Scientist: An arginine on one helix of our target, the heavy metal-associated domain protein from Subdoligranulum, lies among the light-chain loops of the starting antibody Fv.

The target sequence is MPDDTGGRQHRRFPTTNKNQEDRILMKKMMKVEGMHCAGCSGRLKRLLEALPAVESAAADHAAGTAEVTLKSDLSADALKATVEKAGFTLVSVESAG

The starting design is VH: EVQLVQSGAEVKKPGSSVKVSCKASGGTISKYIVSWVRQAPGQGLEWMGGYNLIRGTTNYAQKFQGRVTITADESTSTAYMELSSLRSEDTAVYYCARSPDIPEEDAGDDVNFFAYWGQGTLVTVSS VL: DIQMTQSPSSLSASVGDRVTITCRASQSIISFLNWYQQKPGKAPKLLIYDALLLDSGVPSRFSGSGSGTDFTLTISSLQPEDFATYYCQQDKSYPLTFGQGTKLEIK

Predicted complex (target, then binder):
Amino acid sequence: MPDDTGGRQHRRFPTTNKNQEDRILMKKMMKVEGMHCAGCSGRLKRLLEALPAVESAAADHAAGTAEVTLKSDLSADALKATVEKAGFTLVSVESAG
Amino acid sequence: EVQLVQSGAEVKKPGSSVKVSCKASGGTISKYIVSWVRQAPGQGLEWMGGYNLIRGTTNYAQKFQGRVTITADESTSTAYMELSSLRSEDTAVYYCARSPDIPEEDAGDDVNFFAYWGQGTLVTVSS
Amino acid sequence: DIQMTQSPSSLSASVGDRVTITCRASQSIISFLNWYQQKPGKAPKLLIYDALLLDSGVPSRFSGSGSGTDFTLTISSLQPEDFATYYCQQDKSYPLTFGQGTKLEIK
């Protein structure tokens, strides 16, 4: 009947809550100035991942970029504050894709 | 959980050498940096040097360069610090301390916050 | 070498007080600043890394702030078990260096 695990027909007709779809897909790309070393990337990544709304983060000091994958909404101001606490400058934020 | 257990206290004469061991238990990956930090009686903490187990490289504080050697034996999960030409001012507690495991994406970066510490080894240098 | 200077060298405070300890680097260390607690006869214990992040199991009354050259460790409501010496340490460049320590005594 209606349950089951193991790869069979699990849900015949999933009910989609429209309000939740965009949160699952949210990524934000950042341009960041001031990351002049490899340690800078690791530090920014750790600080971004400590934010409750962030599922994962990456940073690339050579490219001057950072990326967050969000599990809930997060303002550009919160991202700016975190980047500045790390000692860097947030230049821009854009949603990916 | 990572634990660091150091060898026991030692009494040494001036001009001799001491070798302190630091055996790690727990953890499954040798992707970290181990450091040695000493503390003379009533004094603060002083970094002596470290061994990056990922790169196989060492860094020593200049005041110990030429007297200190830090090595590691991966097969026994043991790091060593040897200090030669001992003087009375080398009397101190010697700690091993290490970083957390370093993720591969961060492997180009020396991560040097000391998440784990040994219990310390008192080395007394007296005639 | 990067010198780390802590203030104050010692202080006394009562249970429940808000305590602030500062650490100044002789040149910018960005956020490469860590805080340790050491009780008499014990090894140091990591409290804060990357200037801001609490190590696992550290009570939330501890917090870190700052970047560049000026950093602060705050204990929001002092507890009897917080009697210890506190050290900052930079890991921006070798040689790694510690502040001289701040001894916190409970009245």
């Amino acid at each position: 009947m209606p349950d089951d695990t193991g790869g069979r027909q699990h849900r015949r007709f999933p009910t989609t809550n429209k309000n939740q779809e965009d949160r699952i897909l949210m990524k934000k790309m950042m341009k960041v100035e001031g990351m002049h070393c490899a340690g800078c990337s690791g530090r920014l990544k750790r600080l971004l991942e400590a934010l409750p709304a962030v599922e994962s983060a990456a940073a690339d000091h050579a490219a001057g970029t950072a990326e967050v994958t969000l599990k809930s909404d997060l303002s550009a101001d919160a991202l700016k504050a975190t980047v500045e606490k790390a000692g860097f400058t947030l230049v821009s934020v854009e949603s990916a894709g | 959980e990572v634990q660091l257990v150091q060898s026991g206290a030692e009494v040494k004469k001036p001009g001799s050498s001491v070798k302190v061991s630091c055996k790690a238990s727990g953890g499954t990956i040798s992707k970290y940096i181990v450091s040695w930090v000493r503390q003379a009686p009533g004094q603060g903490l002083e970094w002596m040097g470290g061994y990056n187990l990922i790169r196989g490289t060492t860094n020593y504080a200049q005041k110990f360069q030429g007297r200190v050697t830090i090595t590691a034996d991966e097969s026994t999960s043991t790091a060593y610090m040897e200090l030669s030409s001992l003087r009375s001012e080398d009397t101190a507690v010697y700690y091993c301390a290490r970083s957390p495991d370093i993720p591969e994406e961060d492997a180009g970066d020396d991560v040097n916050f000391f998440a784990y510490w040994g219990q310390g080894t008192l080395v007394t240098v007296s005639s | 070498d990067i010198q780390m200077t802590q203030s104050p060298s010692s202080l006394s405070a009562s249970v429940g007080d808000r305590v602030t300890i500062t650490c100044r680097a002789s040149q910018s260390i960005i956020s490469f600043l860590n805080w340790y607690q050491q009780k008499p006869g014990k090894a140091p214990k990591l409290l804060i890394y990357d200037a801001l992040l609490l190590d696992s199991g550290v009570p939330s009354r501890f917090s870190g702030s700052g970047s560049g050259t000026d950093f602060t460790l705050t204990i929001s409501s002092l507890q009897p078990e917080d009697f210890a010496t506190y050290y900052c340490q930079q890991d921006k460049s070798y040689p790694l260096t510690f502040g001289q320590g701040t001894k916190l005594e409970i009245k």

How do they meet?

Colleague: The structures are computed, and every effect on binding comes from a calculated assessment of the interface rather than a measurement. I number sequentially along each chain, not by an antibody scheme. Binder residues carry VH or VL, and the rest are the target's.

That arginine, Arg43, forms salt bridges with VL Asp50 and VL Asp91. Nearby, VL Leu52 and VL Leu53 cover Leu47, while VH CDR-H3 reaches Ala38 and Gly39.

Scientist: What happens with VH Asp109→Ser and VL Asp50→Glu?

Colleague: VH Asp109 rests against Ala38 and Gly39, and VL Asp50, in CDR-L2, pairs with Arg43 and Arg46. The modelled interface deteriorates sharply, and no reliable pose emerges. Glutamate keeps the charge, so its extra length may be the trouble, though the VH change could also be responsible.

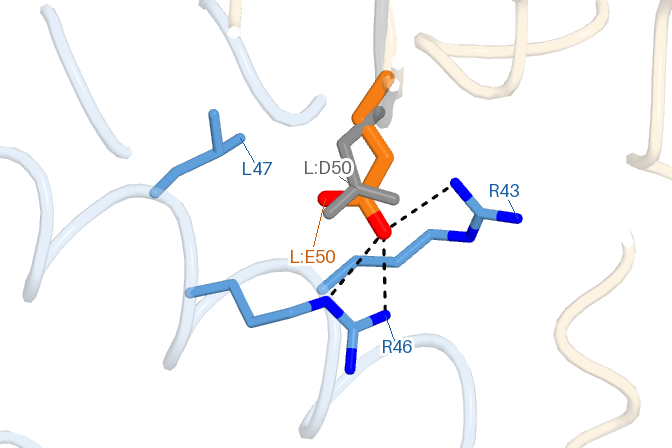
VL Asp50→Glu beside Arg43, Arg46 and Leu47, with the old side chain gray, the new one orange and target residues blue. In every panel, a dashed line is a polar contact in that particular model; some don't hold up in repeat predictions, and the text doesn't count them.

Scientist: And VL Ser31→Thr with VL Phe32→Gln, in CDR-L1?

Colleague: The serine hydrogen-bonds to Arg43 and the Ala86 backbone, while the phenylalanine covers Gly39, Cys40 and Arg43. Here the modelled interface deteriorates. In a shifted pose, both new residues engage only Arg43, which loses its salt bridge to VL Asp50. Packing on Phe88 and Leu47 also suffers, suggesting that the disturbance spreads.

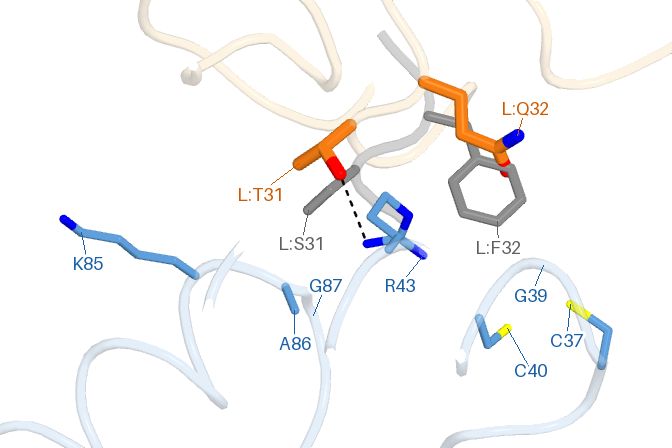
VL Ser31→Thr and VL Phe32→Gln near Gly39, Cys40, Arg43 and Ala86.

Scientist: What about VL Ile30→Val, VL Phe32→His and VL Leu33→Arg?

Colleague: The isoleucine lies against Gly87 and Phe88, the phenylalanine against Gly39, Cys40 and Arg43, and the leucine grazes Arg43. The modelled interface deteriorates relative to the start. As the pose shifts, valine keeps its partners, histidine loses Gly39, and the new arginine hydrogen-bonds to the Lys85 backbone. Added positive charge may be costly beside such a basic site.

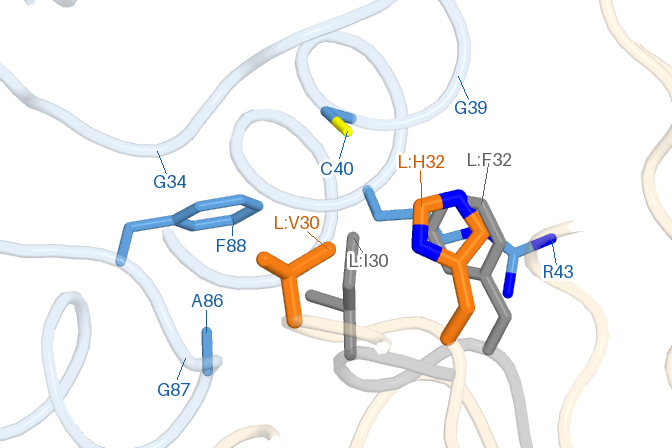
VL Phe32→His and VL Ile30→Val near Cys40, Arg43, Gly87 and Phe88.

Scientist: The next step combines VH Asp109→Thr, VH Val111→Pro and VL Ser31→Ile.

Colleague: The aspartate touches Ala38 and Gly39, the valine brushes Arg46, and the serine bonds to Arg43 and Ala86. The modelled interface improves, making this the current lead. In an adjusted pose, VL Ile31 packs against Arg43, Leu47 and Ala86, VH Thr109 meets Ala38 and Gly42, and VH Asp106 settles against Lys45. The proline only skims Arg43 and Arg46. Nonpolar packing near Leu47 plausibly outweighs the lost hydrogen bonds, but no change is isolated.

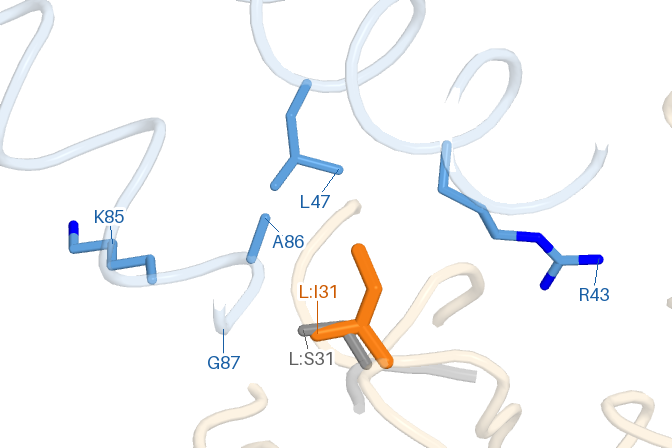
VL Ser31→Ile among Arg43, Leu47, Lys85 and Ala86.

Scientist: From there, how do VL Asp50→Gly and VL Asp91→Ser fare?

Colleague: Both aspartates pair with Arg43, and VL Asp50 also reaches Arg46 and Leu47. Without them the modelled interface deteriorates severely, leaving no dependable placement. The target's arginines probably need those countercharges.

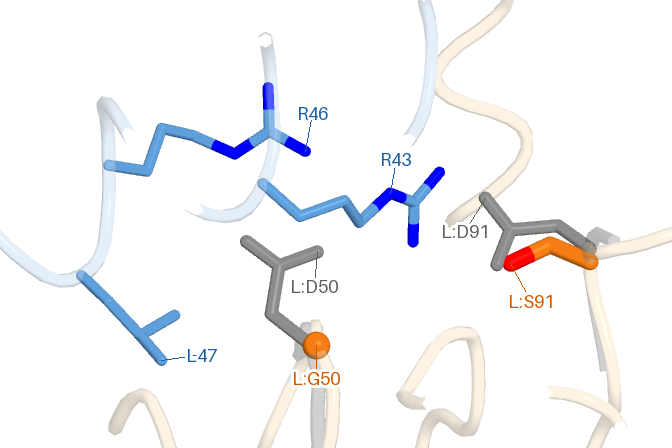
VL Asp50→Gly and VL Asp91→Ser, overlaid on the earlier pose near Arg43, Arg46 and Leu47.

Scientist: And VH Asp106→Trp with VL Ile31→Asp?

Colleague: VH Asp106 has a salt bridge to Lys45, and VL Ile31 sits against Arg43, Leu47 and Ala86. The modelled interface deteriorates greatly, and the pose is uncertain. Losing an ion pair and placing a charge against Leu47 could each contribute.

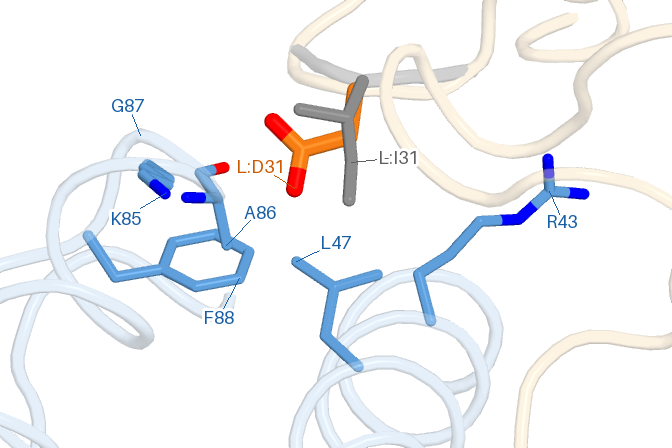
VL Ile31→Asp, overlaid on the earlier pose near Arg43, Leu47 and Ala86.

Scientist: What follows from VH Thr109→Leu and VL Leu52→Gln?

Colleague: The threonine contacts Ala38 and Gly42, and VL Leu52 contacts Leu47 and Lys85. There is a large deterioration in the modelled interface, with no trustworthy pose. A bigger side chain may crowd the helix at Gly42, while glutamine may cover Leu47 poorly.

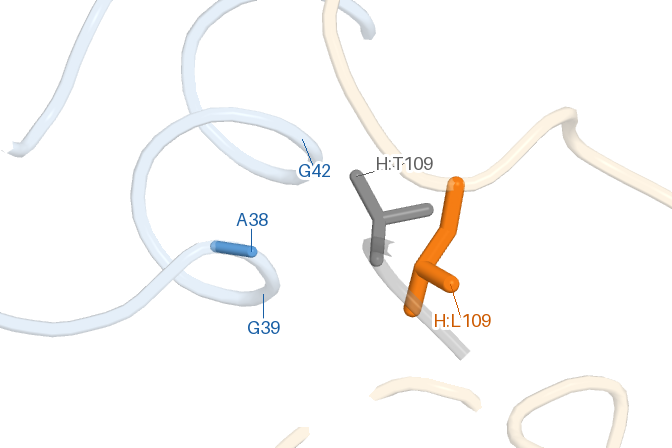
VH Thr109→Leu beside Ala38, Gly39 and Gly42.

Scientist: Take VH Phe113→Asp, VL Asp50→Tyr and VL Leu53→Tyr.

Colleague: The phenylalanine grazes Arg43 and Arg46, VL Asp50 pairs with both, and the leucine lies across Arg46 and Leu47. The modelled interface deteriorates badly, and the complex has no settled arrangement. The tyrosines may crowd the arginines, and the new VH acid apparently cannot compensate.

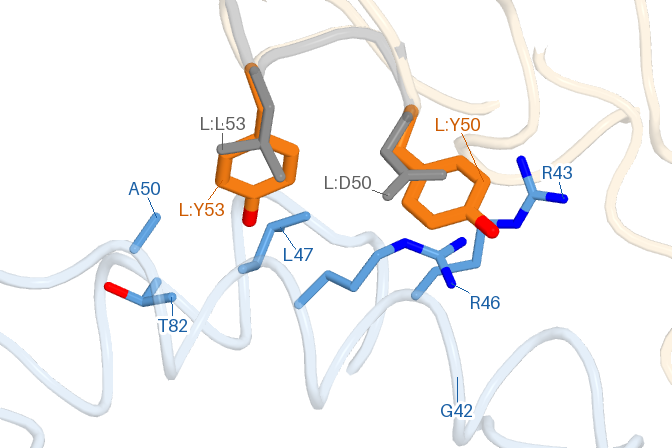
VL Leu53→Tyr and VL Asp50→Tyr, overlaid on the earlier pose near Arg43, Arg46 and Leu47.

Scientist: What about VH Ile54→Ala and VH Arg55→Ser, in CDR-H2?

Colleague: Neither old residue touches the target consistently. The modelled interface improves, and both changes join the current lead. The replacements make no lasting contact either, so contacts don't explain the gain. Less positive charge facing a basic site is one possibility.

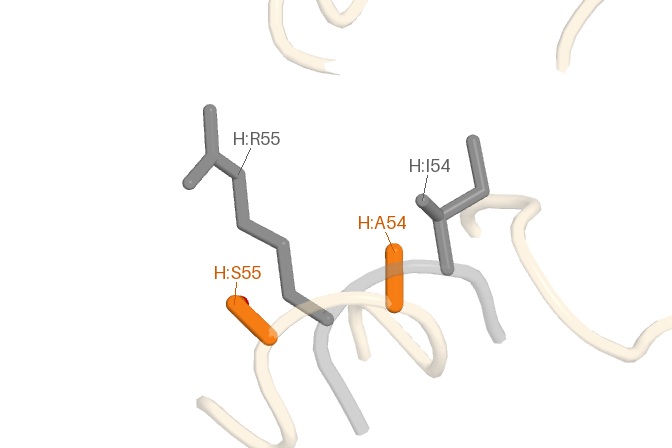
VH Ile54→Ala and VH Arg55→Ser, with no target residue close enough to show.

Scientist: How does VH Thr109→Ile fare alongside VL Asp50→Gln?

Colleague: The threonine rests against Ala38 and Gly42, and the aspartate forms salt bridges with Arg43 and Arg46. The modelled interface deteriorates substantially, and the binder cannot be placed with confidence. Glutamine lacks the charge for those ion pairs, and the larger isoleucine may crowd the helix, so either change could be responsible.

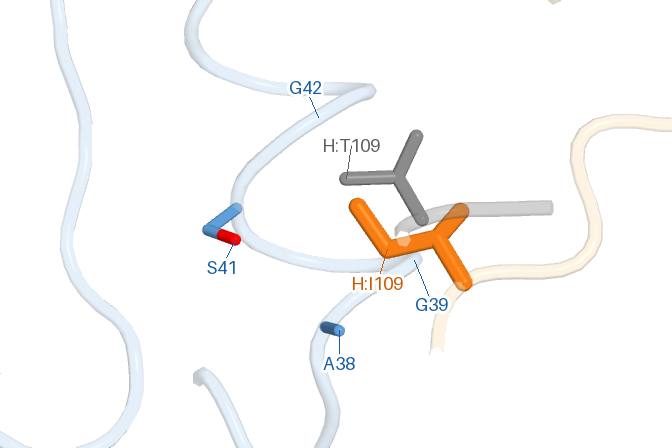
VH Thr109→Ile beside Ala38, Gly39, Ser41 and Gly42.

Scientist: Next come VH Thr109→Asp, VH Pro111→Val and VL Ile31→Ser.

Colleague: These restore starting residues where threonine meets Ala38 and Gly42, proline skims Arg43 and Arg46, and isoleucine meets Arg43, Leu47 and Ala86. The modelled interface deteriorates steeply. The restored residues make only glancing contact, although VL Phe32 gains Cys37. That supports the earlier changes as a group, probably through closer packing.

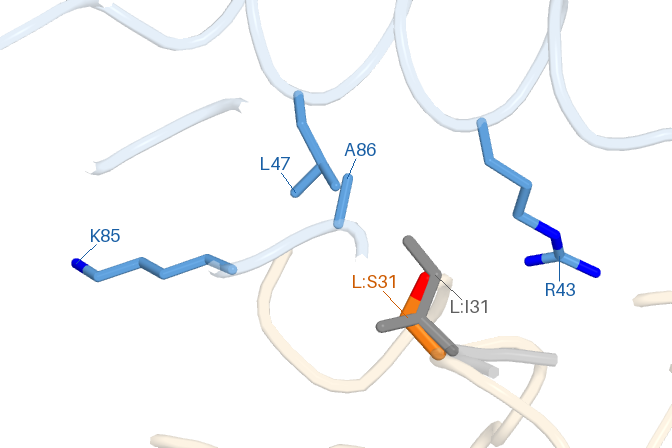
VL Ile31→Ser near Arg43, Leu47, Lys85 and Ala86.

Scientist: And VH Thr28→Ser, VH Phe113→Trp and VL Ile31→Ser?

Colleague: VH Thr28 has no regular partner, the phenylalanine brushes Arg43 and Arg46, and the isoleucine covers Arg43, Leu47 and Ala86. The modelled interface deteriorates markedly. Tryptophan packs against both arginines and VH Ser28 stays clear, but VL Ser31 holds only Ala86. Every variant that removes VL Ile31 fares much worse, which suggests its packing matters.

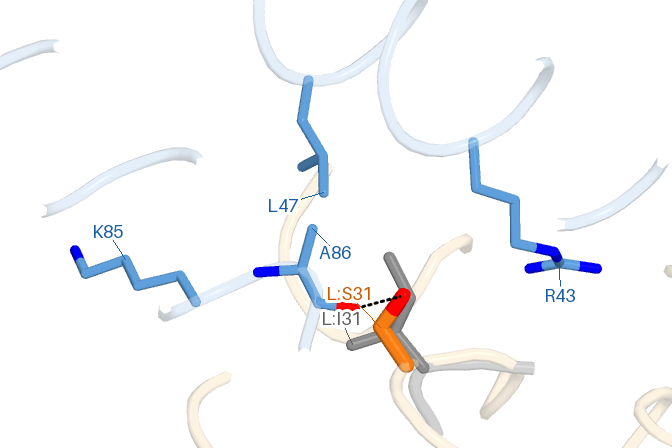
VL Ile31→Ser with Arg43, Leu47, Lys85 and Ala86 around it.

Scientist: How about VL Phe32→Gly and VL Tyr94→Lys?

Colleague: The phenylalanine covers Gly39, Cys40 and Arg43, while the tyrosine, in CDR-L3, has no consistent contact. The modelled interface improves, and this becomes the current lead. Glycine merely grazes Arg43 and lysine finds no partner. However, VH Phe113 now packs against Arg46, VL Asp50 against Leu47, and VL Asp91 adds a backbone hydrogen bond to Arg43. Removing the ring may let its neighbours settle closer, though the lysine's share is unknown.

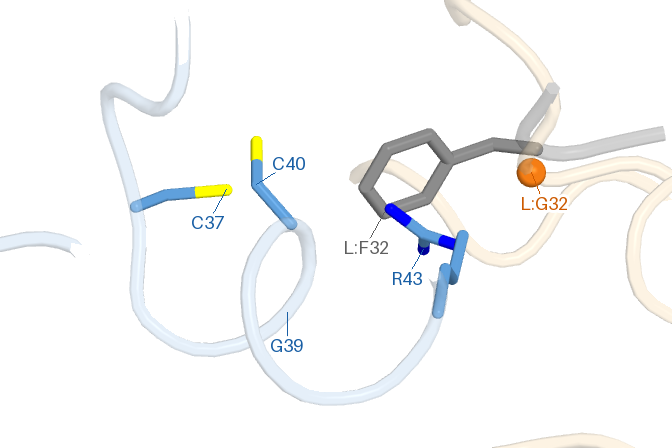
VL Phe32→Gly beside Cys37, Gly39, Cys40 and Arg43.

Scientist: What do VH Phe113→Asn and VL Ile30→Val do?

Colleague: The old residues rest on Arg46 and Phe88, respectively. The modelled interface deteriorates heavily. Valine keeps Phe88, but asparagine loses hold of the target and VL Asp50 leaves Leu47. Losing the aromatic face against Arg46 seems the likelier cause.

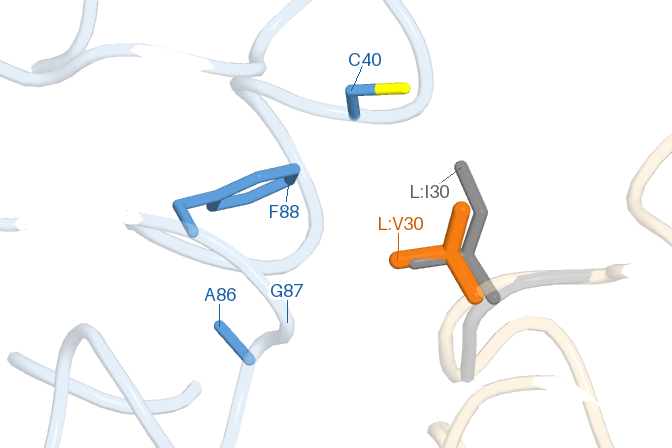
VL Ile30→Val near Cys40, Ala86, Gly87 and Phe88.

Scientist: And VH Gly108→Leu, VL Gly32→Gln and VL Asp50→Leu?

Colleague: The glycines lightly touch Ala38 and Arg43, respectively, and the aspartate engages Arg43, Arg46 and Leu47. By a wide margin, the modelled interface deteriorates. The binder adopts a different pose, with VL Leu50 against Gly39 and Arg43, VH Leu108 brushing Ala38 and VL Gln32 brushing Cys37. The lost salt bridges may have been setting the orientation.

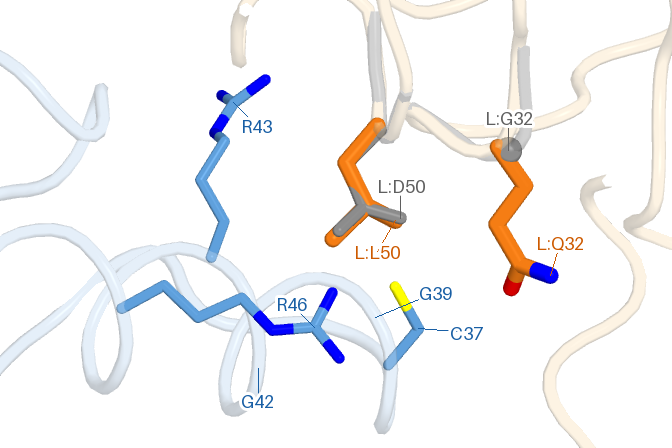
VL Asp50→Leu and VL Gly32→Gln near Cys37, Gly39, Arg43 and Arg46, with the old binder overlaid on the new pose.

Scientist: Consider VH Phe113→Asp with VL Tyr49→Gln.

Colleague: The phenylalanine lies on Arg46, which the framework tyrosine just reaches. The modelled interface deteriorates strongly. Glutamine packs against Arg46, but aspartate finds no steady partner, VL Ile30 loses Phe88 and VL Asp50 loses Leu47. As with asparagine, a small polar group seems a poor substitute for the VH ring.

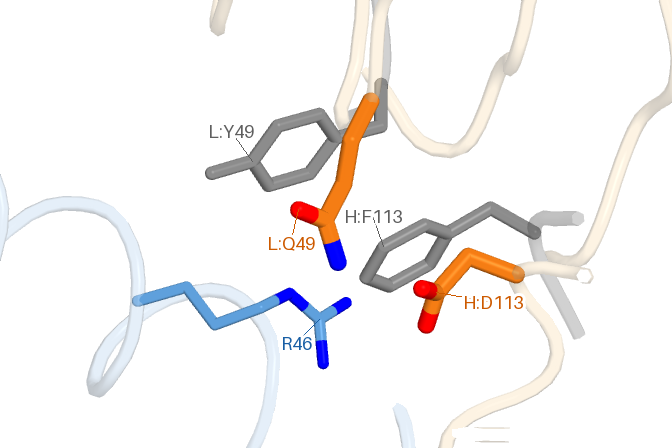
VL Tyr49→Gln and VH Phe113→Asp around Arg46.

Scientist: What about VH Pro111→Ile and VL Asp50→Leu?

Colleague: Proline skims Arg46, while aspartate pairs with Arg43 and Arg46 and touches Leu47. The modelled interface deteriorates drastically, with no convincing pose. Leucine has roughly aspartate's shape without its charge, which points to the missing ion pairs, though losing proline may also loosen CDR-H3.

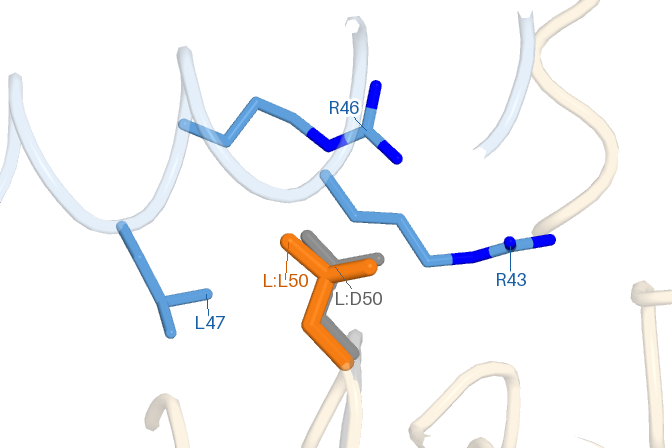
VL Asp50→Leu, overlaid on the earlier pose near Arg43, Arg46 and Leu47.

Scientist: And VL Asp50→Asn with VL Leu53→Ile?

Colleague: The aspartate bridges Arg43 and Arg46, and the leucine covers Arg46 and Leu47. This step brings a major deterioration of the modelled interface. Asparagine touches Arg43 and hydrogen-bonds to its backbone but cannot form salt bridges. VL Ile53 adds target Ala50 to the old contacts, while VL Ile31 loses Leu47. A neutral hydrogen bond probably cannot replace the charge.

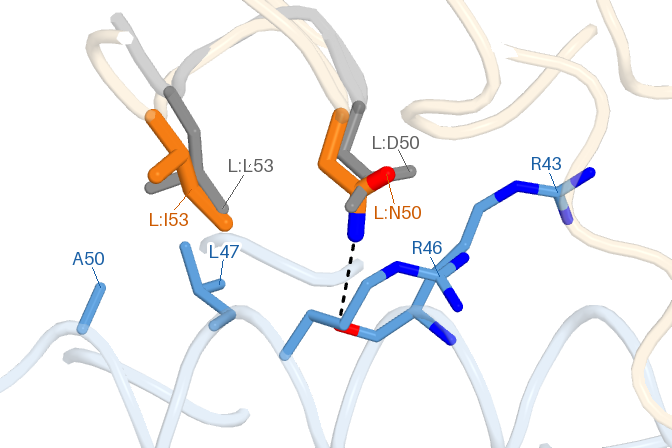
VL Leu53→Ile and VL Asp50→Asn beside target Arg43, Arg46, Leu47 and Ala50.

Scientist: Which design comes out best overall?

Colleague: The current lead, whose modelled interface is confidently placed and greatly improved over the start. It carries VH Ile54→Ala, VH Arg55→Ser, VH Asp109→Thr, VH Val111→Pro, VL Ser31→Ile, VL Phe32→Gly and VL Tyr94→Lys.

Its sequence is VH: EVQLVQSGAEVKKPGSSVKVSCKASGGTISKYIVSWVRQAPGQGLEWMGGYNLASGTTNYAQKFQGRVTITADESTSTAYMELSSLRSEDTAVYYCARSPDIPEEDAGTDPNFFAYWGQGTLVTVSS VL: DIQMTQSPSSLSASVGDRVTITCRASQSIIIGLNWYQQKPGKAPKLLIYDALLLDSGVPSRFSGSGSGTDFTLTISSLQPEDFATYYCQQDKSKPLTFGQGTKLEIK

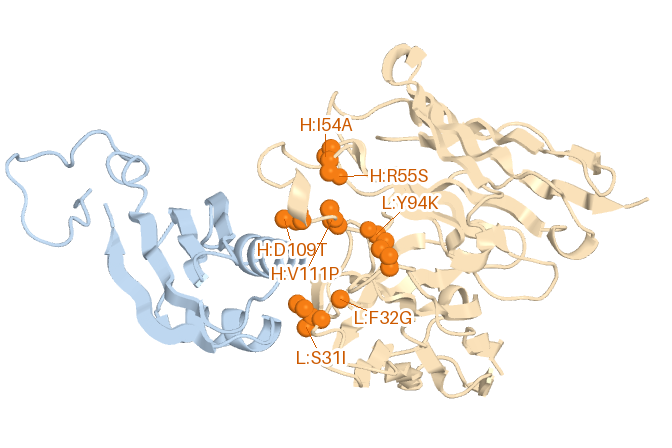
The whole final complex, with the target pale blue, the binder pale orange and side chains that differ from the start as orange spheres.

Scientist: So what does this target want from a binder?

Colleague: The predictions favor aspartates facing its basic helix: VL Asp50 at Arg43 and Arg46, VL Asp91 at Arg43, and VH Asp106 at Lys45. Around them they favor nonpolar packing, with VL Ile31, VL Leu52 and VL Leu53 on Leu47, VL Ile30 on Phe88, and aromatic VH Phe113 on Arg46. Compact VH Thr109 and VL Gly32 appear to suit the close approach to the helix.

They disfavor neutralizing or lengthening VL Asp50, making VL Ile31 or VH Phe113 small and polar, and enlarging VH Thr109. Because the changes always come in combination, each preference at a single position remains an inference.